The target is acyl-homoserine-lactone synthase from Pseudomonas cremoricolorata.

Target sequence: MSAAQLHELGLFRHRVFVSRLGWDLPGVRRDTLIEFDEFDTTGTSYVLARDGKHNLIGCTRLLPTTRPYLLGQVFAHLCGDSVPHDPQIWELSRYGAASDLHPGLGIDLFKGSLRFAAHLGARDVIAVTNTSIERYFRREKVQFRRLCAPVAHAHEHLVALDFCANQYSQLEAS

Starting antibody Fv, numbered sequentially along each chain: VH: EVQLVESGGGLVQPGGSLRLSCAASGFTFSDYWMHWVRQAPGKGLEWVGLIIVTHDLPIYDPKFQDRATISADNSKNTAYLQMNSLRAEDTAVYYCARSDHLSLRYWGQGTLVTVSS VL: DIQMTQSPSSLSASVGDRVTITCRASRDIGKQLNWYQQKPGKAPKVLIYYAGILAEGVPSRFSGSGSGTDYTLTISSLQPEDFATYYCLQGLDLVATFGQGTKVEIK

This is the structural model for those sequences.
Amino acid sequence: MSAAQLHELGLFRHRVFVSRLGWDLPGVRRDTLIEFDEFDTTGTSYVLARDGKHNLIGCTRLLPTTRPYLLGQVFAHLCGDSVPHDPQIWELSRYGAASDLHPGLGIDLFKGSLRFAAHLGARDVIAVTNTSIERYFRREKVQFRRLCAPVAHAHEHLVALDFCANQYSQLEAS
Amino acid sequence: EVQLVESGGGLVQPGGSLRLSCAASGFTFSDYWMHWVRQAPGKGLEWVGLIIVTHDLPIYDPKFQDRATISADNSKNTAYLQMNSLRAEDTAVYYCARSDHLSLRYWGQGTLVTVSS
Amino acid sequence: DIQMTQSPSSLSASVGDRVTITCRASRDIGKQLNWYQQKPGKAPKVLIYYAGILAEGVPSRFSGSGSGTDYTLTISSLQPEDFATYYCLQGLDLVATFGQGTKVEIK
């Protein structure tokens, strides 16, 4: 990924994950409007979705569990008795799409992300989410299991999910 | 075994510059973000900025952006903070820290910079 | 930039007291907030990350809560070793911001 693509991704992630929290300050609009965290580093892989004009409209982050990852460090208590550390287990995070103009983009991006993880050698993909998003995946007929019972965190319940990376491997480009 | 050791502090005259070093060991340096935080005597903590080492990308608090430069030398496992046009209010202990668990988990001992005539 | 308002700036308390310290962000920071303890002459030590997750080795009398713009650090029964200055730090975007600190003193 080029430096220009990385900067574009940072701007997109800020729009999706930060600006949805109700602010848009025009002051220092350039480099200070980017979103990354400490897991955006060496060994991080990304899946990007673009429209016909090449605008970035969706993203997913994939991290190998053989390096530090969000669920393993911050949410280790959601993993049960052991925190995954396996080259065939990858973590999915920062999954988001520019919403209303692209129906079905979210689920298509997710399916593509699992296929890409499988291409990278994953058998399992794990993610931390809330039980509302878990219900969404269930409605979309995604196959998954919980790693542990949900845990209360403020006014929501968090859960770590495990997805079989190969469940969409038969799909051709659509 | 993560260790961070700051150096380069000391007495500096107003209008001068400082260049601080943060020598890192016990981890793969390019895999992590390195932060600079300072604390004036008797005052609170103040975040100066960070560097995303693998991308050579510094980020600053806007109040320092015009006169601070954060850099890293991956071959030496060292991060740097350069500040120019120093004033008395820049007198502080300067810390480097490494991100971990979405927090500043590992800190150096700090190095004191005193700006006075 | 996101501004953090920490209160109180200082407090006096006795051993055994329940202590509550608050931080308010100028906008919703999505629980991306840490709490630090600092004793004189020492580097800060992280106590709580992601608003409420206790760091390794931190006693269970410390707890964090909150969401949106309002966050709280609670010490359920103050101990002699807890007399220190406490800071919140937001990390939602790349530019992090500390609260101004709360000094907890012996009454």
């Amino acid at each position: 990924m080029s430096a220009a693509q990385l900067h574009e991704l940072g701007l997109f992630r800020h729009r999706v994950f930060v600006s949805r929290l109700g602010w848009d300050l025009p002051g220092v609009r350039r480099d200070t409007l980017i979103e990354f965290d400490e897991f955006d580093t060496t060994g991080t892989s990304y899946v990007l979705a673009r429209d016909g004009k090449h605008n970035l409209i969706g993203c997913t982050r994939l991290l190998p569990t053989t390096r530090p990852y969000l669920l393993g460090q911050v949410f280790a208590h959601l993993c049960g008795d052991s925190v995954p550390h396996d080259p065939q287990i990858w973590e999915l995070s920062r999954y988001g799409a520019a919403s209303d103009l692209h129906p079905g983009l979210g689920i298509d991006l997710f399916k593509g992300s699992l296929r890409f993880a499988a291409h990278l050698g994953a058998r399992d993909v794990i993610a931390v989410t809330n039980t509302s998003i878990e219900r969404y995946f269930r409605r979309e007929k995604v196959q998954f299991r919980r790693l542990c019972a949900p845990v209360a965190h403020a006014h929501e319940h968090l859960v770590a999910l495990d997805f079989c990376a190969n469940q969409y491997s038969q799909l051709e480009a659509s | 075994e993560v260790q961070l050791v700051e150096s380069g502090g000391g007495l500096v005259q107003p209008g001068g510059s400082l260049r601080l070093s943060c020598a890192a060991s016990g981890f793969t340096f390019s895999d992590y973000w390195m932060h600079w935080v300072r604390q004036a005597p008797g005052k609170g903590l103040e975040w100066v900025g960070l560097i995303i080492v693998t991308h050579d990308l510094p980020i600053y608090d806007p109040k320092f952006q015009d006169r601070a430069t954060i850099s890293a030398d991956n071959s030496k496992n060292t991060a740097y903070l350069q500040m120019n046009s120093l004033r008395a209010e820049d007198t502080a202990v300067y810390y480097c820290a490494r991100s971990d668990h979405l927090s500043l988990r590992y800190w150096g001992q700090g190095t004191l910079v005193t700006v006075s005539s | 930039d996101i501004q953090m308002t920490q209160s109180p700036s200082s407090l006096s308390a006795s051993v055994g007291d329940r202590v509550t310290i608050t931080c308010r962000a100028s906008r919703d920071i999505g629980k991306q907030l840490n709490w630090y303890q600092q004793k004189p002459g020492k580097a800060p030590k992280v106590l709580i990350y992601y608003a409420g997750i206790l760091a390794e080795g931190v006693p269970s009398r410390f707890s964090g809560s909150g969401s949106g713009t309002d966050y709280t650090l609670t010490i359920s029964s103050l101990q002699p070793e807890d007399f220190a200055t406490y800071y919140c730090l937001q990390g939602l975007d790349l530019v992090a911001t500390f609260g101004q600190g709360t000094k907890v003193e012996i009454k």

All structures and binding outcomes here are computational predictions, not experimental measurements.

## Trial 1: Heavy-chain D100Q

What does heavy-chain D100Q, in CDR-H3, do to the starting design?

Prediction: The variant is expected to be a far weaker binder. Asp100 hydrogen-bonds to target Gln73 and, through its backbone, to target Glu38, whose negative charge lies close to its own. Glutamine would remove that repulsion, yet the variant has no reliably modelled binding position. The starting design remains the parent, the best design so far and the base for the next swap.

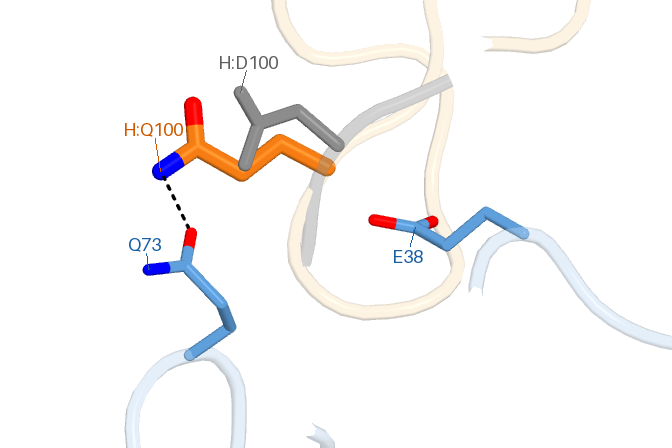
Heavy-chain D100Q, with the old side chain in gray, the new one in orange, and target Glu38 and Gln73 in blue. Dashes in these pictures mark polar contacts in a single prediction; only those that persist from model to model count as bonds in the text.

## Trial 2: Heavy-chain H55F

How does heavy-chain H55F, in CDR-H2, compare with the parent?

Prediction: It comes out ahead. His55 rests against target Leu6, while phenylalanine touches both Leu6 and target Asp40. A slightly larger, nonpolar ring probably makes a better neighbor for the leucine and covers more surface. The swap is carried forward.

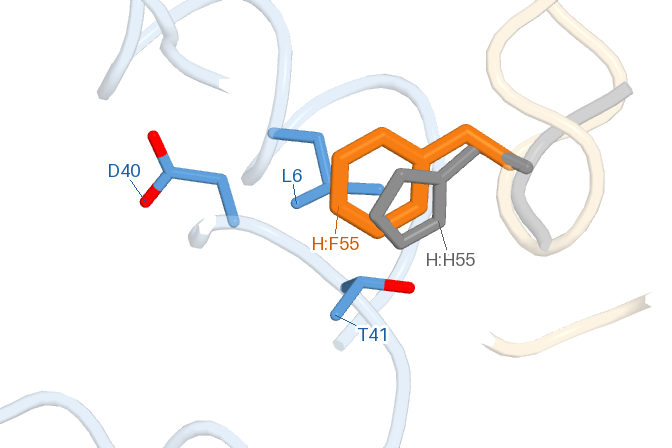
Heavy-chain H55F beside target Leu6, Asp40 and Thr41.

## Trial 3: Heavy-chain D100Q with Phe55

What happens when heavy-chain D100Q is made in the new parent?

Prediction: Predicted affinity falls sharply. The hydrogen bond from Asp100 to target Gln73 disappears, and the new glutamine only grazes target Glu38 and Gln73. Next door, heavy-chain His101 loses its backbone hydrogen bond to Gln73, suggesting that the aspartate helps position this stretch of loop. Asp100 stays.

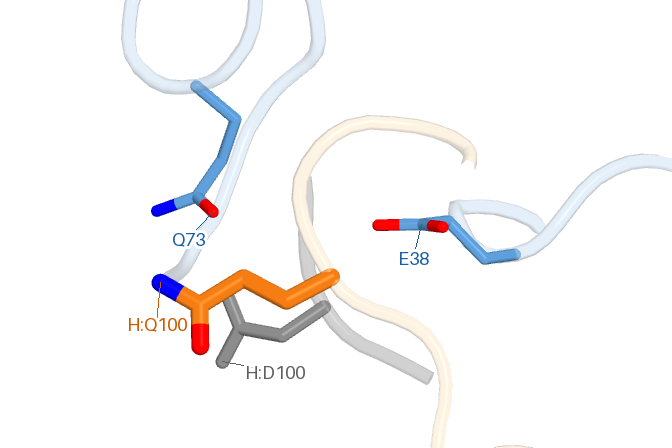
Heavy-chain D100Q with target Glu38 and Gln73.

## Trial 4: Heavy-chain D100E

What about heavy-chain D100E, which keeps the charge and lengthens the side chain?

Prediction: Predicted affinity decreases. Glutamate makes a backbone hydrogen bond to target Glu38 and avoids the close approach of like charges, but it lacks aspartate's bond to target Gln73. Both longer side chains tried here do worse, so aspartate's short reach seems to matter. The parent is unchanged.

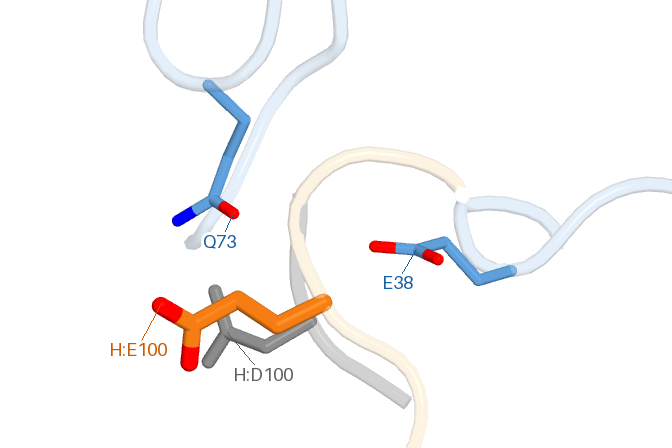
Heavy-chain D100E near target Glu38 and Gln73.

## Trial 5: Light-chain Y50K

How does the design respond to light-chain Y50K, in CDR-L2?

Prediction: It comes out far behind. Tyr50 lies against target Val74, Phe75 and His153, a largely nonpolar and aromatic patch. With lysine, the antibody cannot be placed on the target with confidence. A flexible, charged chain is probably a poor substitute for a broad ring on this surface, and the parent keeps its tyrosine.

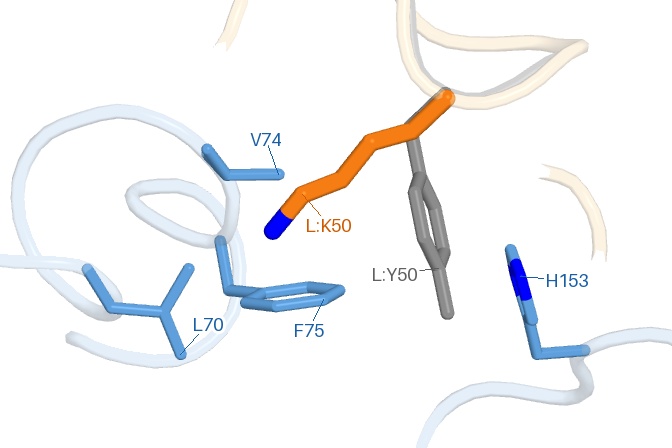
Light-chain Y50K laid onto the parent's pose, with target Leu70, Val74, Phe75 and His153.

## Trial 6: Heavy-chain S99H

What is the effect of heavy-chain S99H, near the start of CDR-H3?

Prediction: Predicted affinity falls steeply. The small serine sits against target Glu38, whereas the histidine variant gives no dependable complex. The ring may be too bulky for the space beside Glu38, though there are no trustworthy new contacts to confirm this. The swap is dropped.

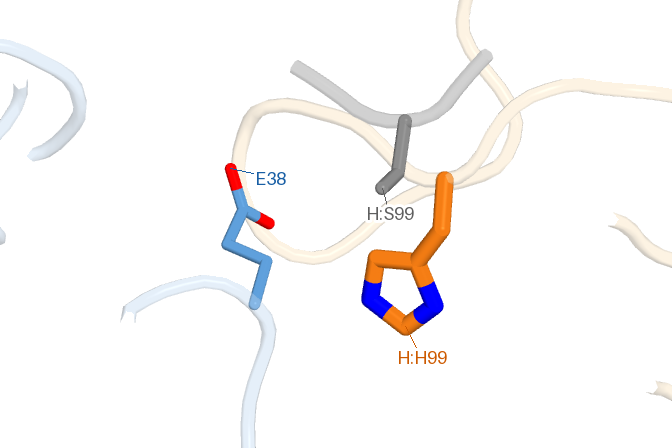
Heavy-chain S99H next to target Glu38.

## Trial 7: Heavy-chain L102K

Further along CDR-H3, how does heavy-chain L102K fare?

Prediction: This is expected to be a much weaker binder. Leu102 nestles among target Asp37, Glu38, Phe39, Leu70 and Val74, with a backbone hydrogen bond to Glu38. The acidic neighbors might seem to invite lysine, but the variant's binding mode is uncertain. Burying a charge against the hydrophobic members of that group likely costs too much. Leucine stays.

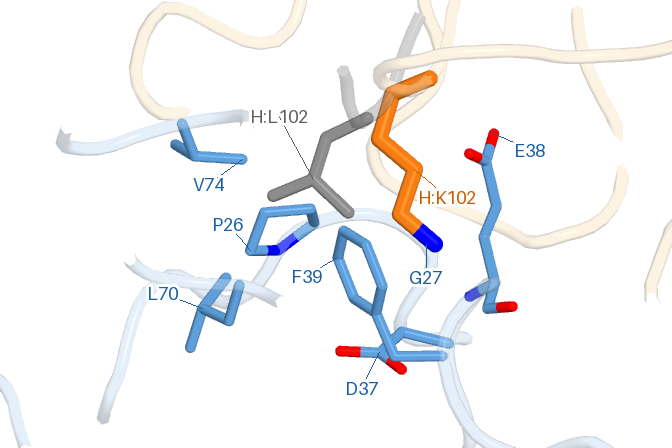
Heavy-chain L102K among target residues including Asp37, Glu38, Phe39, Leu70 and Val74.

## Trial 8: Heavy-chain S103H and light-chain R27K

What comes of pairing heavy-chain S103H, in CDR-H3, with light-chain R27K, in CDR-L1?

Prediction: The pair comes out far behind and is discarded. In the parent, Ser103 only brushes target Glu38, and Arg27 has no consistent contact with the target. The variant finds no convincing placement. Such sparse contacts do not explain the loss, and neither swap can be singled out.

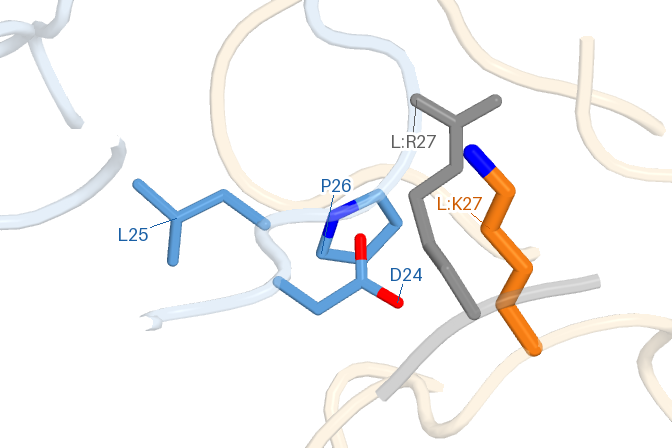
Light-chain R27K with target Asp24, Leu25 and Pro26.

## Trial 9: Light-chain I53L

Does light-chain I53L, an exchange of isomers in CDR-L2, make a difference?

Prediction: Predicted affinity rises. Both side chains lean on target Val74, a natural partner for an aliphatic residue. Elsewhere, packing is lost between heavy-chain Ser99 and target Glu38, light-chain Lys31 and target Ala154, and light-chain Tyr49 and target Val74. The contacts therefore do not account for the gain. Leu53 joins heavy-chain Phe55 in the parent.

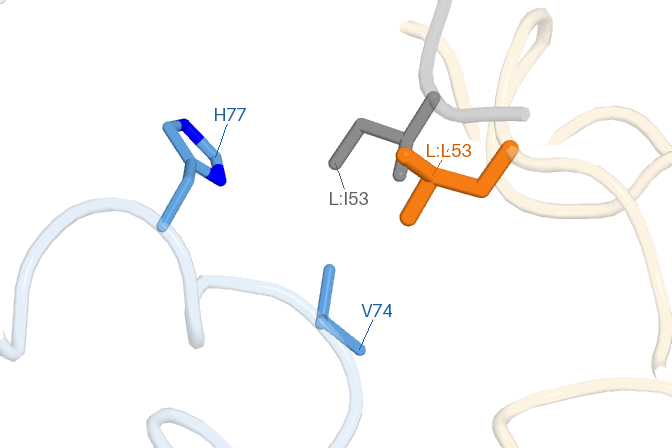
Light-chain I53L beside target Val74 and His77.

## Trial 10: Heavy-chain S103R

What does heavy-chain S103R do on its own?

Prediction: Predicted affinity decreases greatly. Ser103 hardly reaches target Glu38, yet putting arginine there leaves the complex poorly defined. Lost contacts offer little explanation, but CDR-H3 may need a small residue here to hold its shape, which would also fit the earlier pair containing S103H. Serine is retained.

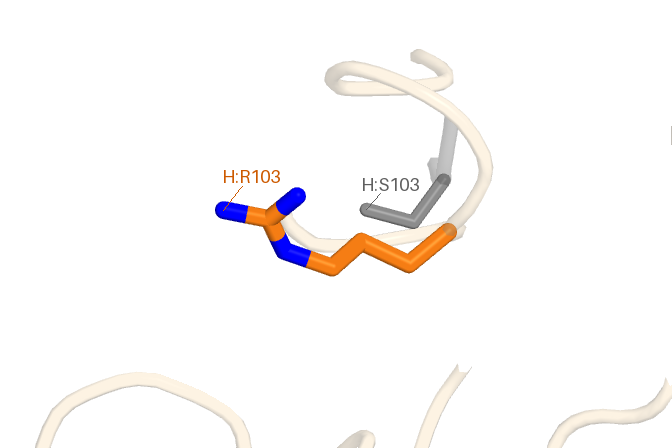
Heavy-chain S103R, with no target residue near enough to be drawn.

## Trial 11: Heavy-chain H101R

Where does heavy-chain H101R, in the middle of CDR-H3, leave the design?

Prediction: It comes out behind the parent. Like histidine, arginine touches target Gln73 and makes backbone hydrogen bonds to target Glu38 and Gln73. However, light-chain Tyr49 loses its hydrogen bond to the Gln73 backbone. The longer side chain may disturb the spot where both antibody chains meet the target, and the swap is not kept.

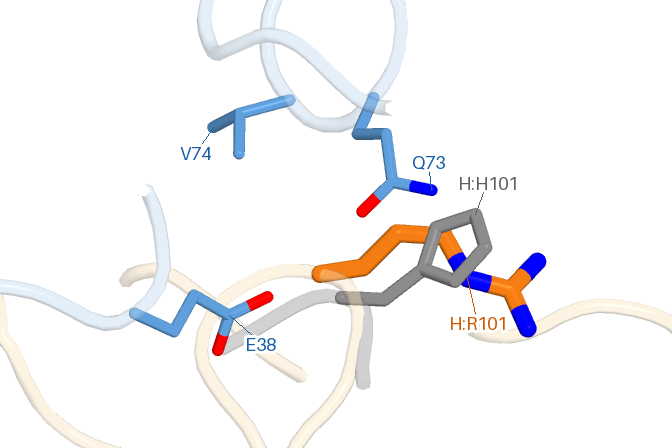
Heavy-chain H101R with target Glu38, Gln73 and Val74.

## Trial 12: Heavy-chain T54A and S99P

What happens when heavy-chain T54A, in CDR-H2, is combined with heavy-chain S99P, in CDR-H3?

Prediction: Predicted affinity increases. Thr54 touches target Thr41 and hydrogen-bonds to target Thr42; alanine gives up that bond but fits against both, and heavy-chain Phe55 now reaches Thr41 too. Pro99 sits against target Glu38, which the parent's serine only skims.

Alanine may let CDR-H2 settle closer, and compact proline may stiffen CDR-H3 without histidine's bulk. Neither swap is tested alone, so the credit cannot be divided. Both enter the parent.

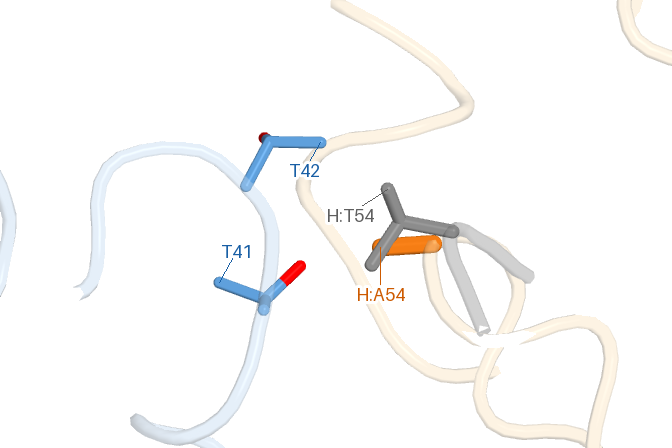
Heavy-chain T54A beside target Thr41 and Thr42.

## Trial 13: Heavy-chain L57I and L102Q

How do heavy-chain L57I, in CDR-H2, and heavy-chain L102Q fare together?

Prediction: The variant is expected to be a weaker binder. Leu57 rests on target Phe36, while isoleucine makes only glancing contact with target Leu6 and Phe36. Gln102 keeps the backbone bond to target Glu38 and the contacts with target Phe39 and Val74, but no longer packs against Glu38. Although heavy-chain Phe55 gains contact with target Tyr46, a looser fit at either swapped position could outweigh that. Both leucines stay.

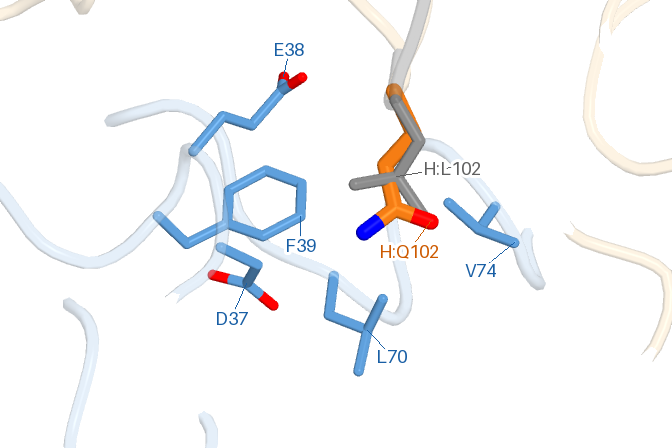
Heavy-chain L102Q among target Asp37, Glu38, Phe39, Leu70 and Val74.

## Trial 14: Heavy-chain H101Q and L102R

What follows from the adjacent heavy-chain swaps H101Q and L102R?

Prediction: Predicted affinity falls a long way, and the parent stands. Arg102 still touches target Glu38, Phe39 and Val74 and adds a salt bridge to Glu38, while Gln101 holds on to target Gln73. But both positions lose their backbone hydrogen bonds to Glu38. Heavy-chain Pro99 also loses its packing there, and heavy-chain Asp100 its bond to Gln73.

Meanwhile, light-chain Ile2 and Ile29 meet target Pro26, and light-chain Asp28 nears the like-charged target Asp24. The antibody appears to shift, with the salt bridge a poor trade for the original hydrogen bonds.

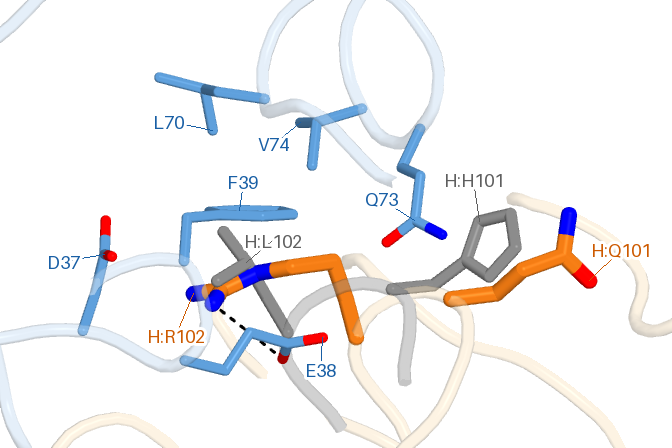
Heavy-chain H101Q and L102R with target Asp37, Glu38, Phe39, Leu70, Gln73 and Val74.

## Trial 15: Heavy-chain W33F and S103Y

How does heavy-chain W33F, in CDR-H1, perform alongside heavy-chain S103Y?

Prediction: The pair comes out behind. Trp33 covers target Phe36, Asp37 and Glu38 and hydrogen-bonds to the backbone of target Asp40. Phenylalanine, smaller and lacking the ring NH, loses that bond and the Phe36 contact. Tyr103, like serine, scarcely meets Glu38.

Light-chain Leu94 picks up Phe36, but heavy-chain Phe55 loses target Thr41, and light-chain Tyr49 loses its bond to target Gln73. Removing tryptophan is a plausible cause, as is bulk at position 103. Neither swap is kept.

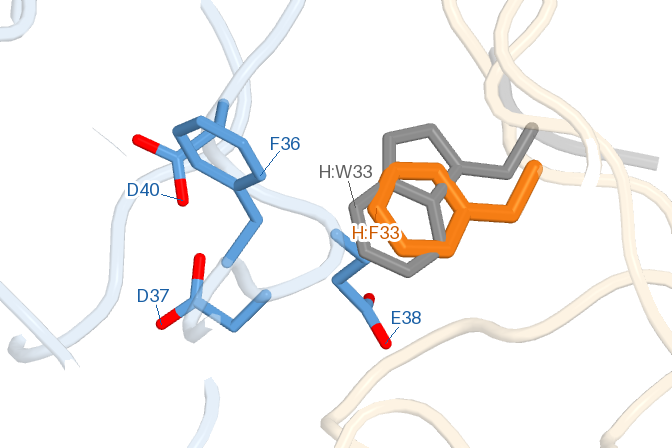
Heavy-chain W33F with target Phe36, Asp37, Glu38 and Asp40.

## Trial 16: Heavy-chain D31N and light-chain Y49R

What results from heavy-chain D31N, in CDR-H1, together with light-chain Y49R, in the framework?

Prediction: Predicted affinity decreases. Asp31 forms a salt bridge with target Arg67, a hydrogen bond to target Thr42 and a backbone bond to target Thr41; neutral asparagine keeps only the last. Tyr49 hydrogen-bonds to the backbone of target Gln73, whereas arginine finds no lasting partner. Either loss could be responsible, and the parent is retained.

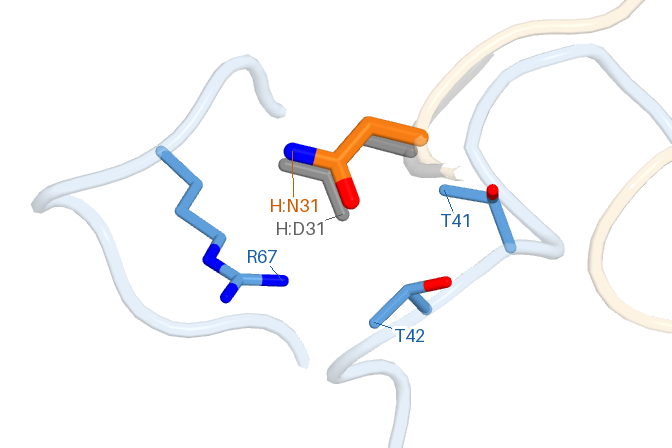
Heavy-chain D31N near target Thr41, Thr42 and Arg67.

## What this target wants

The best design overall comes from trial 12 and carries heavy-chain T54A, H55F and S99P with light-chain I53L. It is expected to be a far stronger binder than the starting design, and its interface is modelled with confidence.

Final sequence: VH: EVQLVESGGGLVQPGGSLRLSCAASGFTFSDYWMHWVRQAPGKGLEWVGLIIVAFDLPIYDPKFQDRATISADNSKNTAYLQMNSLRAEDTAVYYCARPDHLSLRYWGQGTLVTVSS VL: DIQMTQSPSSLSASVGDRVTITCRASRDIGKQLNWYQQKPGKAPKVLIYYAGLLAEGVPSRFSGSGSGTDYTLTISSLQPEDFATYYCLQGLDLVATFGQGTKVEIK

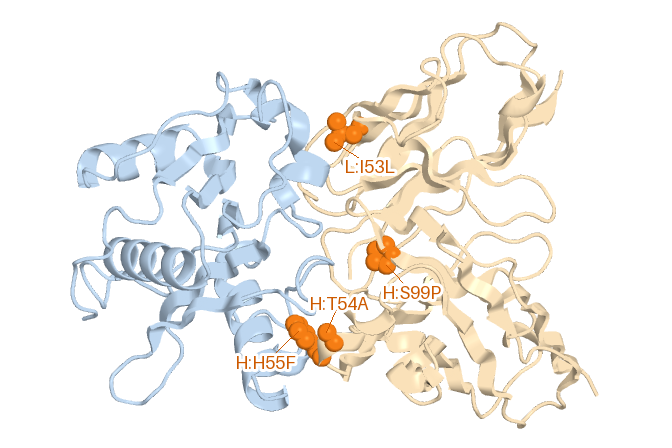
The whole final complex, with the target in pale blue, the binder in pale orange and the side chains that differ from the start as orange spheres.

The predictions favor a CDR-H3 that hydrogen-bonds to target Glu38 and Gln73, largely through its backbone. On the heavy chain, that means short, acidic Asp100, histidine at 101, hydrophobic Leu102 against target Phe39 and Val74, and a small residue at 103.

Around target Phe36 to Thr42, they favor a nonpolar ring at heavy-chain 55, which also reaches target Leu6, and compact heavy-chain Ala54 and Pro99 as a pair. Heavy-chain Trp33, Leu57 and Asp31, the last paired with target Arg67, look worth keeping, as does light-chain Tyr49, although each is changed only alongside another swap. The patch at target Val74 and Phe75 suits an aromatic ring at light-chain 50 and leucine at light-chain 53.

The predictions argue against positive side chains at heavy-chain 101 to 103 or light-chain 50, bulky ones at heavy-chain 99 or 103, and longer ones at heavy-chain 100. Although the target is acidic around Glu38, they favor close fit and preserved hydrogen bonds there over added positive charge.